Substitutions in a nanobody designed against UPF0235 protein CMM34_02540

The target was UPF0235 protein CMM34_02540, from a Rhodospirillaceae bacterium.

Target sequence: MKNRPFTPIRDGILLDVRATANSSRVGLFGIYVDDHSNRSLRIAVQAPATKGDANKAIIKQLSKICGVPPSRITLIVGGTSRNKHFQVVGDPIALTQAFNLAVSSEFAIAERVAE

Starting nanobody, numbered sequentially along the chain: QVQLVETGGGLVQPGGSLRLSCTASGFTISNKLLTWYRQAPGKQRELVAVIAGIGDLTNYTDSVRGRFTISRDNTKNMVYLQMNSLKPEDTAVYYCNVQSSDSWGQGTQVTVSS

Predicted structure:
């Protein structure tokens, strides 16, 4: 059971993504929780799910969220699945903080500032 | 040539303040992951502060929260670290970093001593 959609590893983080292709909306839309309580980032893109177009669009969104180039982001598993796993290369601590901020920015900015 | 140059360090008494600057050249800092790290003698380099790529959201390591503020000026292509209420424990060489790269500047020494 994974309590967070990202896991620190030696050279970065692993991200769990629940993807929606052909969407009229684009971006990060919170956390998806599956039947086994595993958590994934909900990412929606306009690109279709064919020829890797959705995967490229998802990488672009992840790059925008954490502020590293798309070349640092690699799809590891789930090329044709809605459930996808990506690796992001960089400092695991800095990257974890960047994604934590993105996930929680709409819910708890005032609480984080007060800490 | 891609460079990061840290400035603004110095000797300061406990309770004092310093503002560190990081000048980026050869690339722009807009929408990029921006970080400050520090390294005290005999210790590993540790993350101090971050600006996320989206929304200019900031976070800090617990030991500096409420005392340090990271910011950026996209027009000047500079990153700042405002350090208030400085403690001897803050003594270190401070480094900025962009996009979590493995390229580092020389850093700027901060020494907090009475």
């Amino acid at each position: 059971m994974k309590n967070r959609p990202f896991t620190p590893i030696r050279d970065g983080i692993l991200l769990d993504v629940r993807a929606t292709a052909n969407s009229s909306r684009v971006g990060l839309f919170g956390i998806y929780v599956d039947d086994h309580s595993n958590r994934s980032l909900r990412i929606a893109v306009q690109a279709p799910a064919t020829k890797g177009d959705a995967n490229k669009a998802i990488i672009k969104q992840l790059s925008k969220i954490c502020g590293v180039p798309p070349s640092r982001i690699t799809l590891i598993v789930g090329g044709t699945s809605r459930n996808k796993h990506f690796q992001v290369v960089g400092d695991p601590i800095a990257l974890t903080q960047a994604f934590n901020l993105a996930v929680s920015s709409e819910f708890a900015i005032a609480e984080r500032v007060a800490e | 040539q891609v460079q990061l140059v840290e400035t603004g360090g110095g000797l300061v008494q406990p309770g004092g303040s310093l503002r560190l600057s990081c000048t980026a050249s050869g690339f722009t800092i807009s929408n990029k992951l921006l970080t400050w790290y520090r390294q005290a003698p005999g210790k590993q380099r540790e993350l101090v502060a971050v600006i996320a790529g989206i929304g200019d959201l900031t976070n800090y390591t617990d030991s500096v929260r409420g005392r340090f503020t990271i910011s950026r000026d996209n027009t000047k292509n500079m990153v700042y670290l405002q350090m208030n209420s400085l403690k001897p424990e803050d003594t270190a060489v401070y480094y900025c970093n962009v996009q979590s790269s493995d390229s580092w500047g020389q850093g700027t020494q901060v020494t907090v001593s009475s």

All structures and binding changes here were computed, not measured.

The first candidate combined N to D at position 31, T to Y at position 58 and S to D at position 100. With these, the binder was predicted to bind far less tightly. Its S100 had hydrogen-bonded to the backbone of target D91, while N31 and T58 only grazed the target. No reliable pose emerged for the variant. An aspartate beside acidic D91 might be repelled, though any of the three could be responsible.

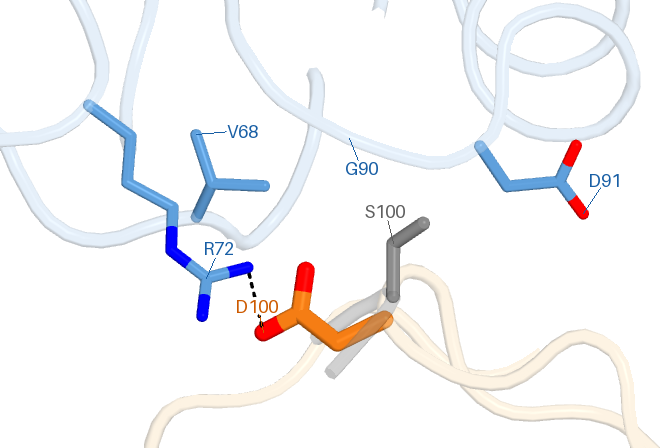
S to D at position 100 near target R72 and D91, with the old side chain gray, the new one orange and target residues blue. Each close-up shows one of several predicted models, with close polar atoms joined by dashes; a bond that most other predictions lack is treated as absent in the text.

Next came L to F at position 33, L to I at position 57 and N to L at position 59. This variant's modelled grip was much looser, with no dependable pose. Binder L33 had formed a backbone-to-backbone hydrogen bond with target G67, and L57 and N59 had rested against target L101. Reshaping both patches together may have spoiled the fit.

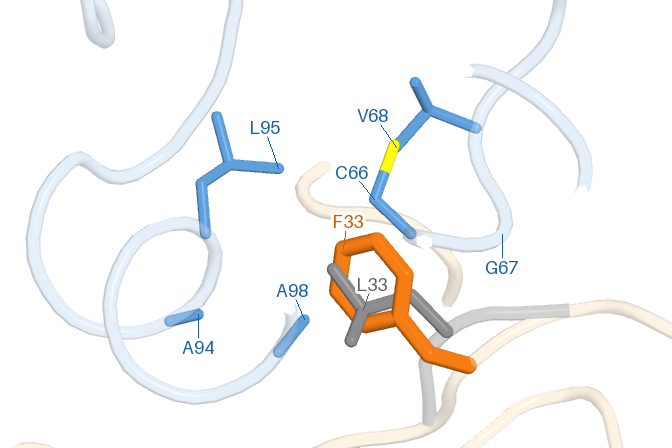
L to F at position 33, overlaid on the baseline pose, with target G67, A94 and A98.

T to R at position 35, G to N at position 53 and I to F at position 54 likely made a far poorer binder. In the baseline, T35 brushed target A94, G53 skimmed target K64 through G67, and I54 lay against target I65. All three replacements were larger, so crowding could explain why the complex became uncertain.

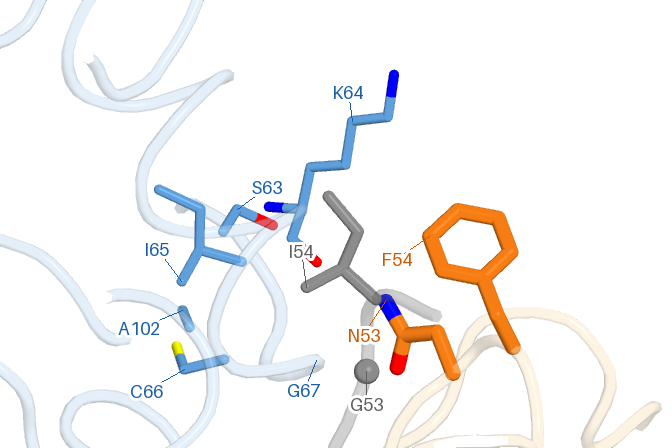
I to F at position 54 and G to N at position 53, overlaid on the baseline pose, with target K64 through G67.

In the model, V to Y at position 50 severely compromised binding on its own. The valine had only lightly touched target Q97, yet the tyrosine variant found no convincing pose. There was probably too little room against this helix for an aromatic ring.

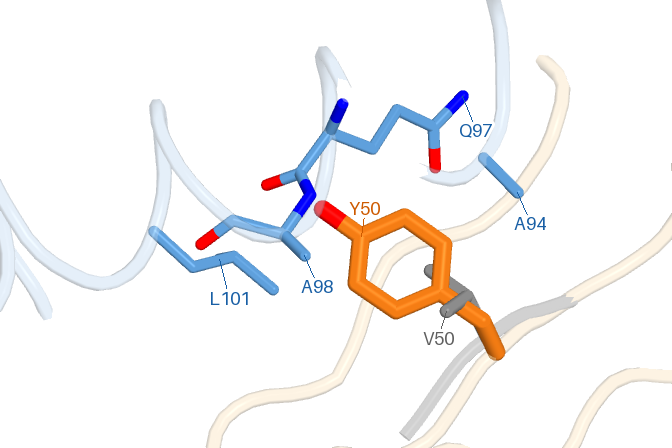
V to Y at position 50, overlaid on the baseline pose, with target A94, Q97 and L101.

For K to G at position 32, T to A at position 58 and S to L at position 100, predicted affinity went up. Binder L100 gave up serine's hydrogen bond to D91, but nestled against target V68, G90 and L95 and made a backbone hydrogen bond to R72. Binder D102 gained a salt bridge to R72, while Q99 lost its bond there. Positions 32 and 58 stayed peripheral. The added nonpolar contact and charge pairing may have helped, and all three substitutions entered the baseline.

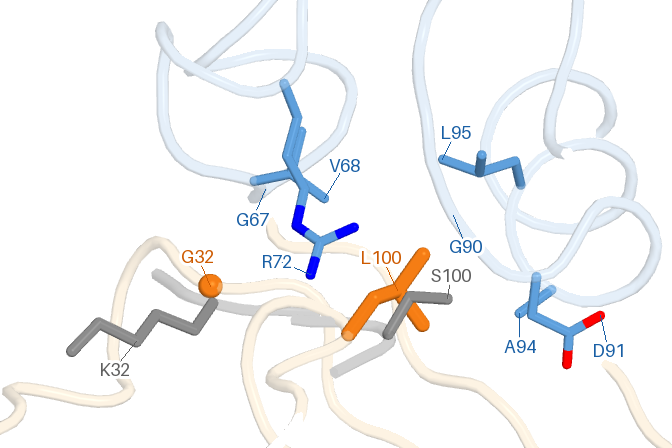
S to L at position 100 and K to G at position 32, with target G67, V68, G90 and L95.

With L to E at position 33, the binder was expected to bind far less tightly, and its placement became unreliable. The leucine had sat against target G67. Glutamate could in principle keep the backbone hydrogen bond, but it likely put an uncompensated charge into a snug, nonpolar spot.

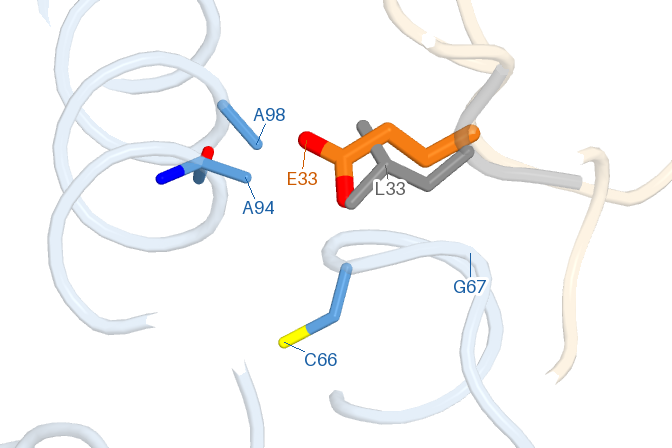
L to E at position 33, overlaid on the baseline pose, with target G67, A94 and A98.

The candidate with N to G at position 31, G to K at position 32 and L to S at position 100 had a much looser predicted grip and no trustworthy pose. It removed the leucine that met target V68, G90 and L95. However, K32 and S100 had both been in the starting design, so glycine at position 31 may have contributed by making CDR1 more flexible.

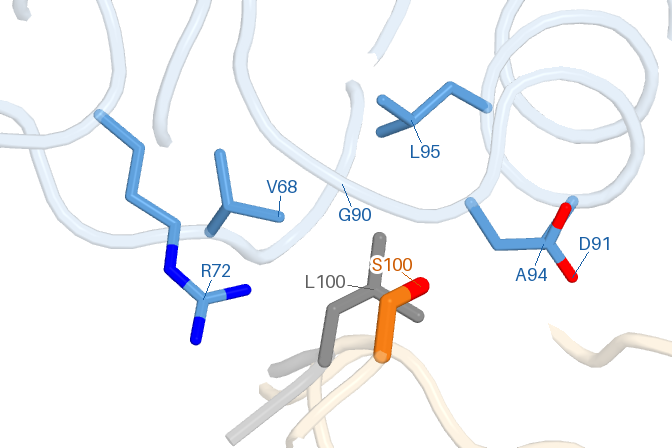
L to S at position 100, with target V68, R72, D91 and L95.

G to N at position 55 gave a binder predicted to be on par with the baseline. Neither residue made lasting contact with the target, which fits the neutral result. The substitution was not kept.

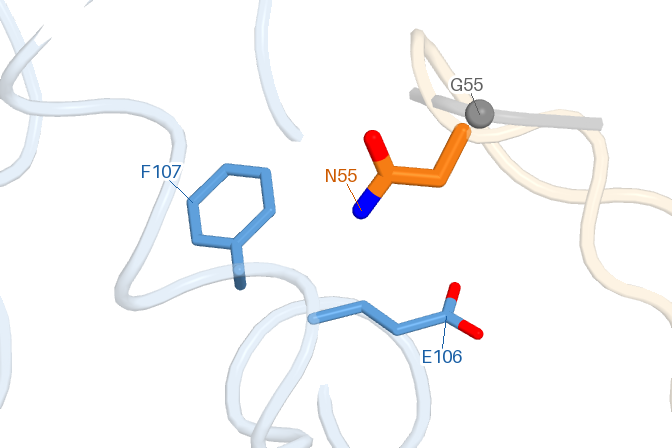
G to N at position 55, with target E106 and F107.

Together, V to I at position 50, L to W at position 57 and D to Y at position 102 sharply reduced computed binding, leaving no clear pose. Binder V50 and L57 had pressed against target Q97 and L101 respectively. Extra bulk along that helix, loss of the salt bridge from D102 to target R72, or both could account for this.

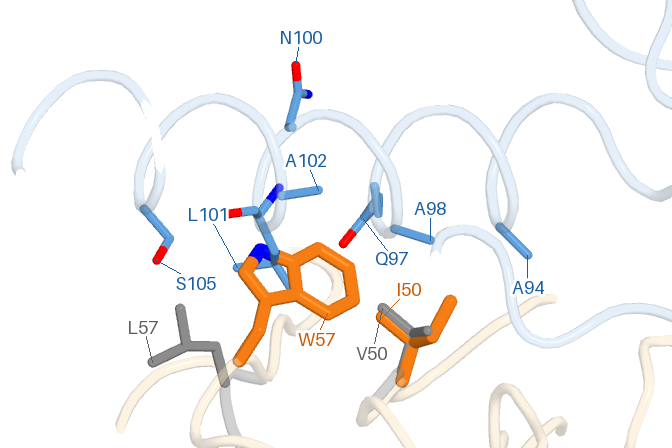
L to W at position 57 and V to I at position 50, overlaid on the baseline pose, with target Q97, L101 and S105.

Predicted affinity dropped steeply for A to R at position 52, A to K at position 58 and S to L at position 101. Binder A52 had been tucked against target L101, while the other two positions made only glancing contact. The variant could not be placed reliably. A long, charged arginine in alanine's space is a plausible cause, though it was not tested alone.

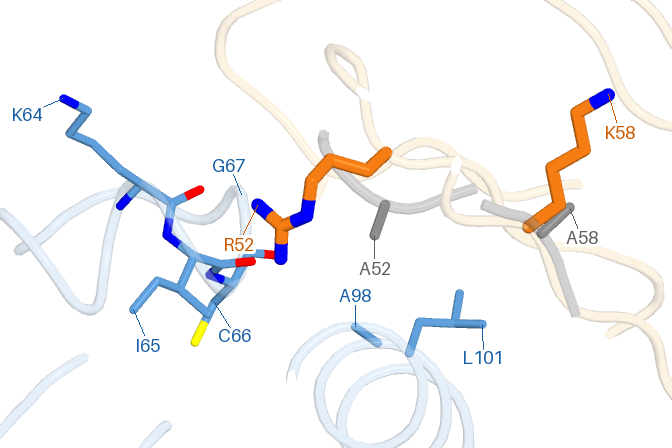
A to R at position 52 and A to K at position 58, overlaid on the baseline pose, with target I65, A98 and L101.

With G to K at position 32, G to A at position 53 and L to S at position 100, the modelled binder held the target more tightly. Binder S100 hydrogen-bonded to both target R72 and the D91 backbone, Q99 regained its bond to R72, and A53 lightly touched target K64 through G67. The D102 salt bridge and the contact between binder N59 and target L101 were lost.

The same two reversions had fared badly alongside glycine at position 31, which suggests that keeping N31, adding A53 or both mattered. This became the baseline, differing from the start only by A53 and A58.

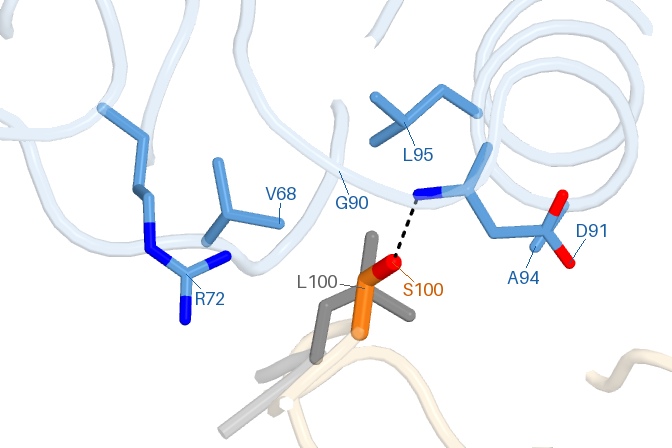
L to S at position 100, with target V68, R72, G90 and D91.

The variant with L to M at position 33 had a far looser computed grip and no settled pose. The leucine had contacted target G67 and A98. Methionine is hydrophobic and similar in size, so this site seems to depend on leucine's branched shape as well.

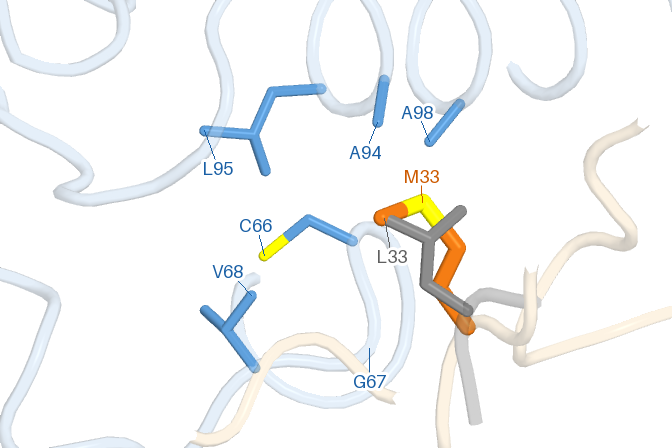
L to M at position 33, with target G67, A94 and A98.

L to V at position 33, L to R at position 57 and S to V at position 101 likely yielded a much poorer binder, with an uncertain pose. Binder L57 and S101 were only marginal contacts in this baseline. The shorter valine at position 33 may have left a gap beside target G67 and A98, although its effect was not isolated.

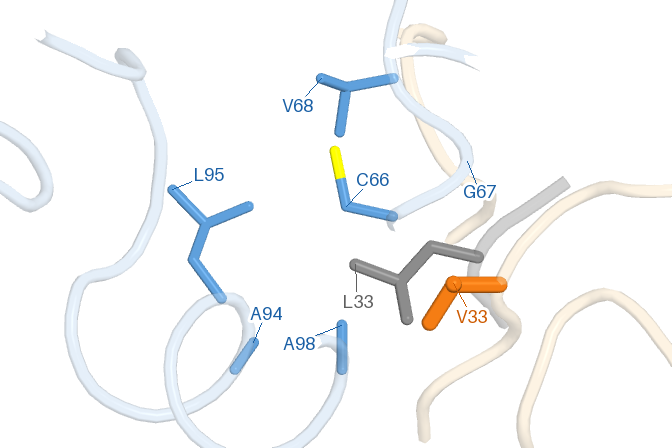
L to V at position 33, overlaid on the baseline pose, with target G67, L95 and A98.

In the predictions, V to M at position 50, Q to L at position 99 and S to D at position 100 badly undermined binding, and no credible pose remained. Binder V50 had met target Q97, Q99 had lain against target V68 and P69, and both Q99 and S100 had bonded to R72. The variant may have disturbed this network while again bringing negative charge toward target D91.

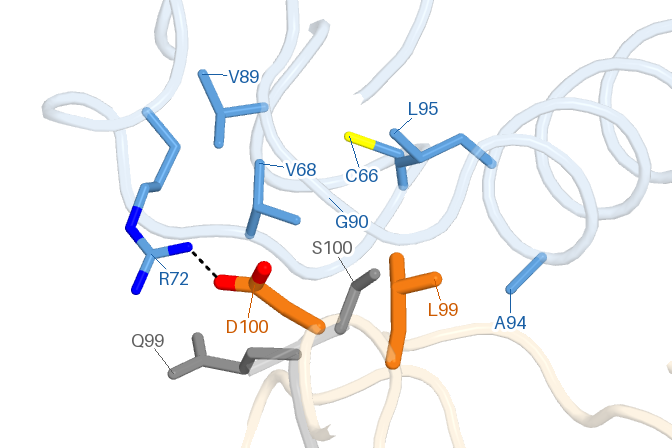
Q to L at position 99 and S to D at position 100, with target V68, R72 and G90.

G to N at position 55 was tried on the current baseline, and predicted affinity rose. Where glycine had made no steady contact, asparagine hydrogen-bonded to the backbone of target L101. Binder I54 also gained contact with target I65 and A102, and N59 returned to L101. Since this substitution had been neutral earlier, the intervening changes probably positioned CDR2 to use it. N55 joined the baseline.

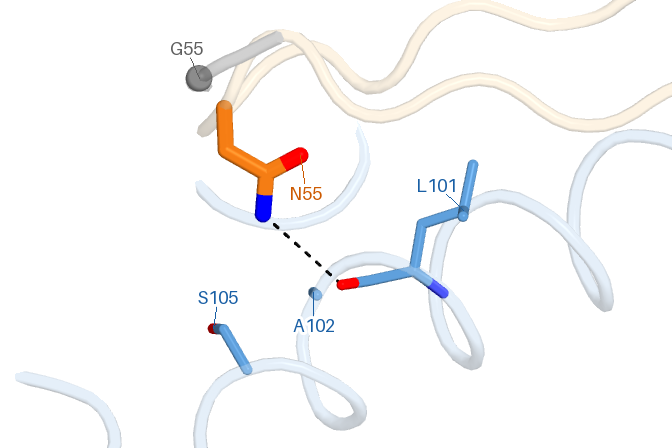
G to N at position 55, with target L101, A102 and S105.

With K to I at position 32, the binder was predicted to bind far less tightly and lacked a reliable pose. Lysine had only brushed target G67, and glycine had been tolerated there, so the contacts do not explain the loss.

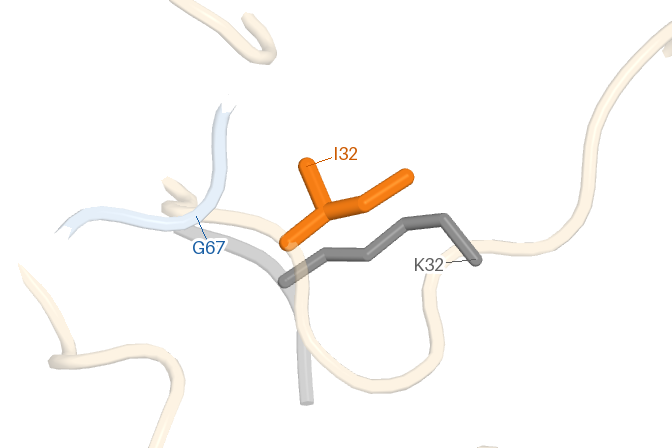
K to I at position 32, with target G67.

The candidate with L to R at position 57, N to Y at position 59 and S to D at position 100 had a much weaker modelled grip and no well-defined pose. Binder L57 and N59 had both touched target L101, and S100 had bonded to R72 and D91. Charge and bulk beside L101, or aspartate near D91, could each have interfered.

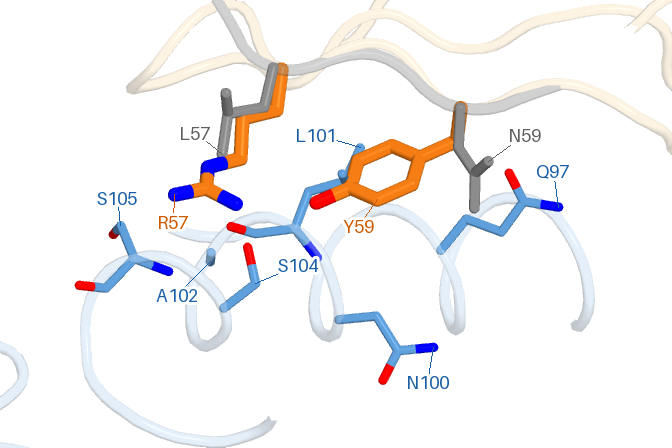
N to Y at position 59 and L to R at position 57, overlaid on the baseline pose, with target Q97, L101 and S105.

The best design overall carried G to A at position 53, G to N at position 55 and T to A at position 58. It was predicted to bind far better than the start, with a confidently modelled interface.

Final sequence: QVQLVETGGGLVQPGGSLRLSCTASGFTISNKLLTWYRQAPGKQRELVAVIAAINDLANYTDSVRGRFTISRDNTKNMVYLQMNSLKPEDTAVYYCNVQSSDSWGQGTQVTVSS

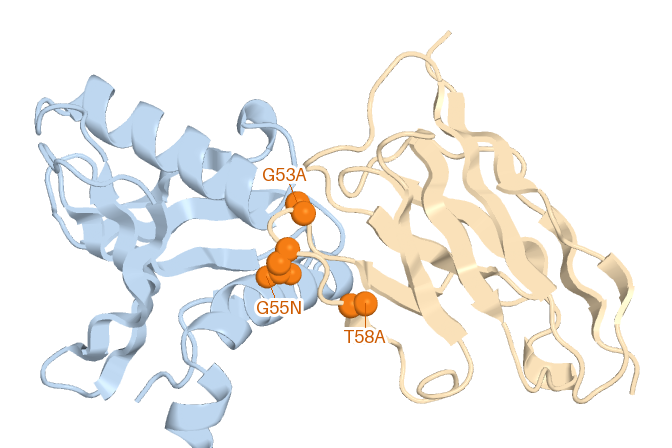
The final complex, with the target pale blue, the binder pale orange and side chains that differ from the start as orange spheres.

The predictions favored leucine at binder position 33, against target G67 and A98 with a backbone hydrogen bond to G67. Along the target helix from I93 to A102, they favored small or medium nonpolar residues at binder L47, V50, A52, I54 and L57, with N59 beside Q97 and L101. Asparagine at position 55 added a backbone contact in the design that carried A53 and A58. At target R72 and D91, the preferred arrangement was uncharged hydrogen bonding from binder Y37, Q99 and S100, although leucine at position 100 offered a nonpolar alternative. Y37 and L47 were never varied.

The clearest things to avoid, by these predictions, were glutamate or methionine at position 33, tyrosine at position 50 and isoleucine at position 32, each harmful alone. Aspartate at position 100 and bulky or charged residues facing target L101 also accompanied large predicted losses, but only in combination with other substitutions.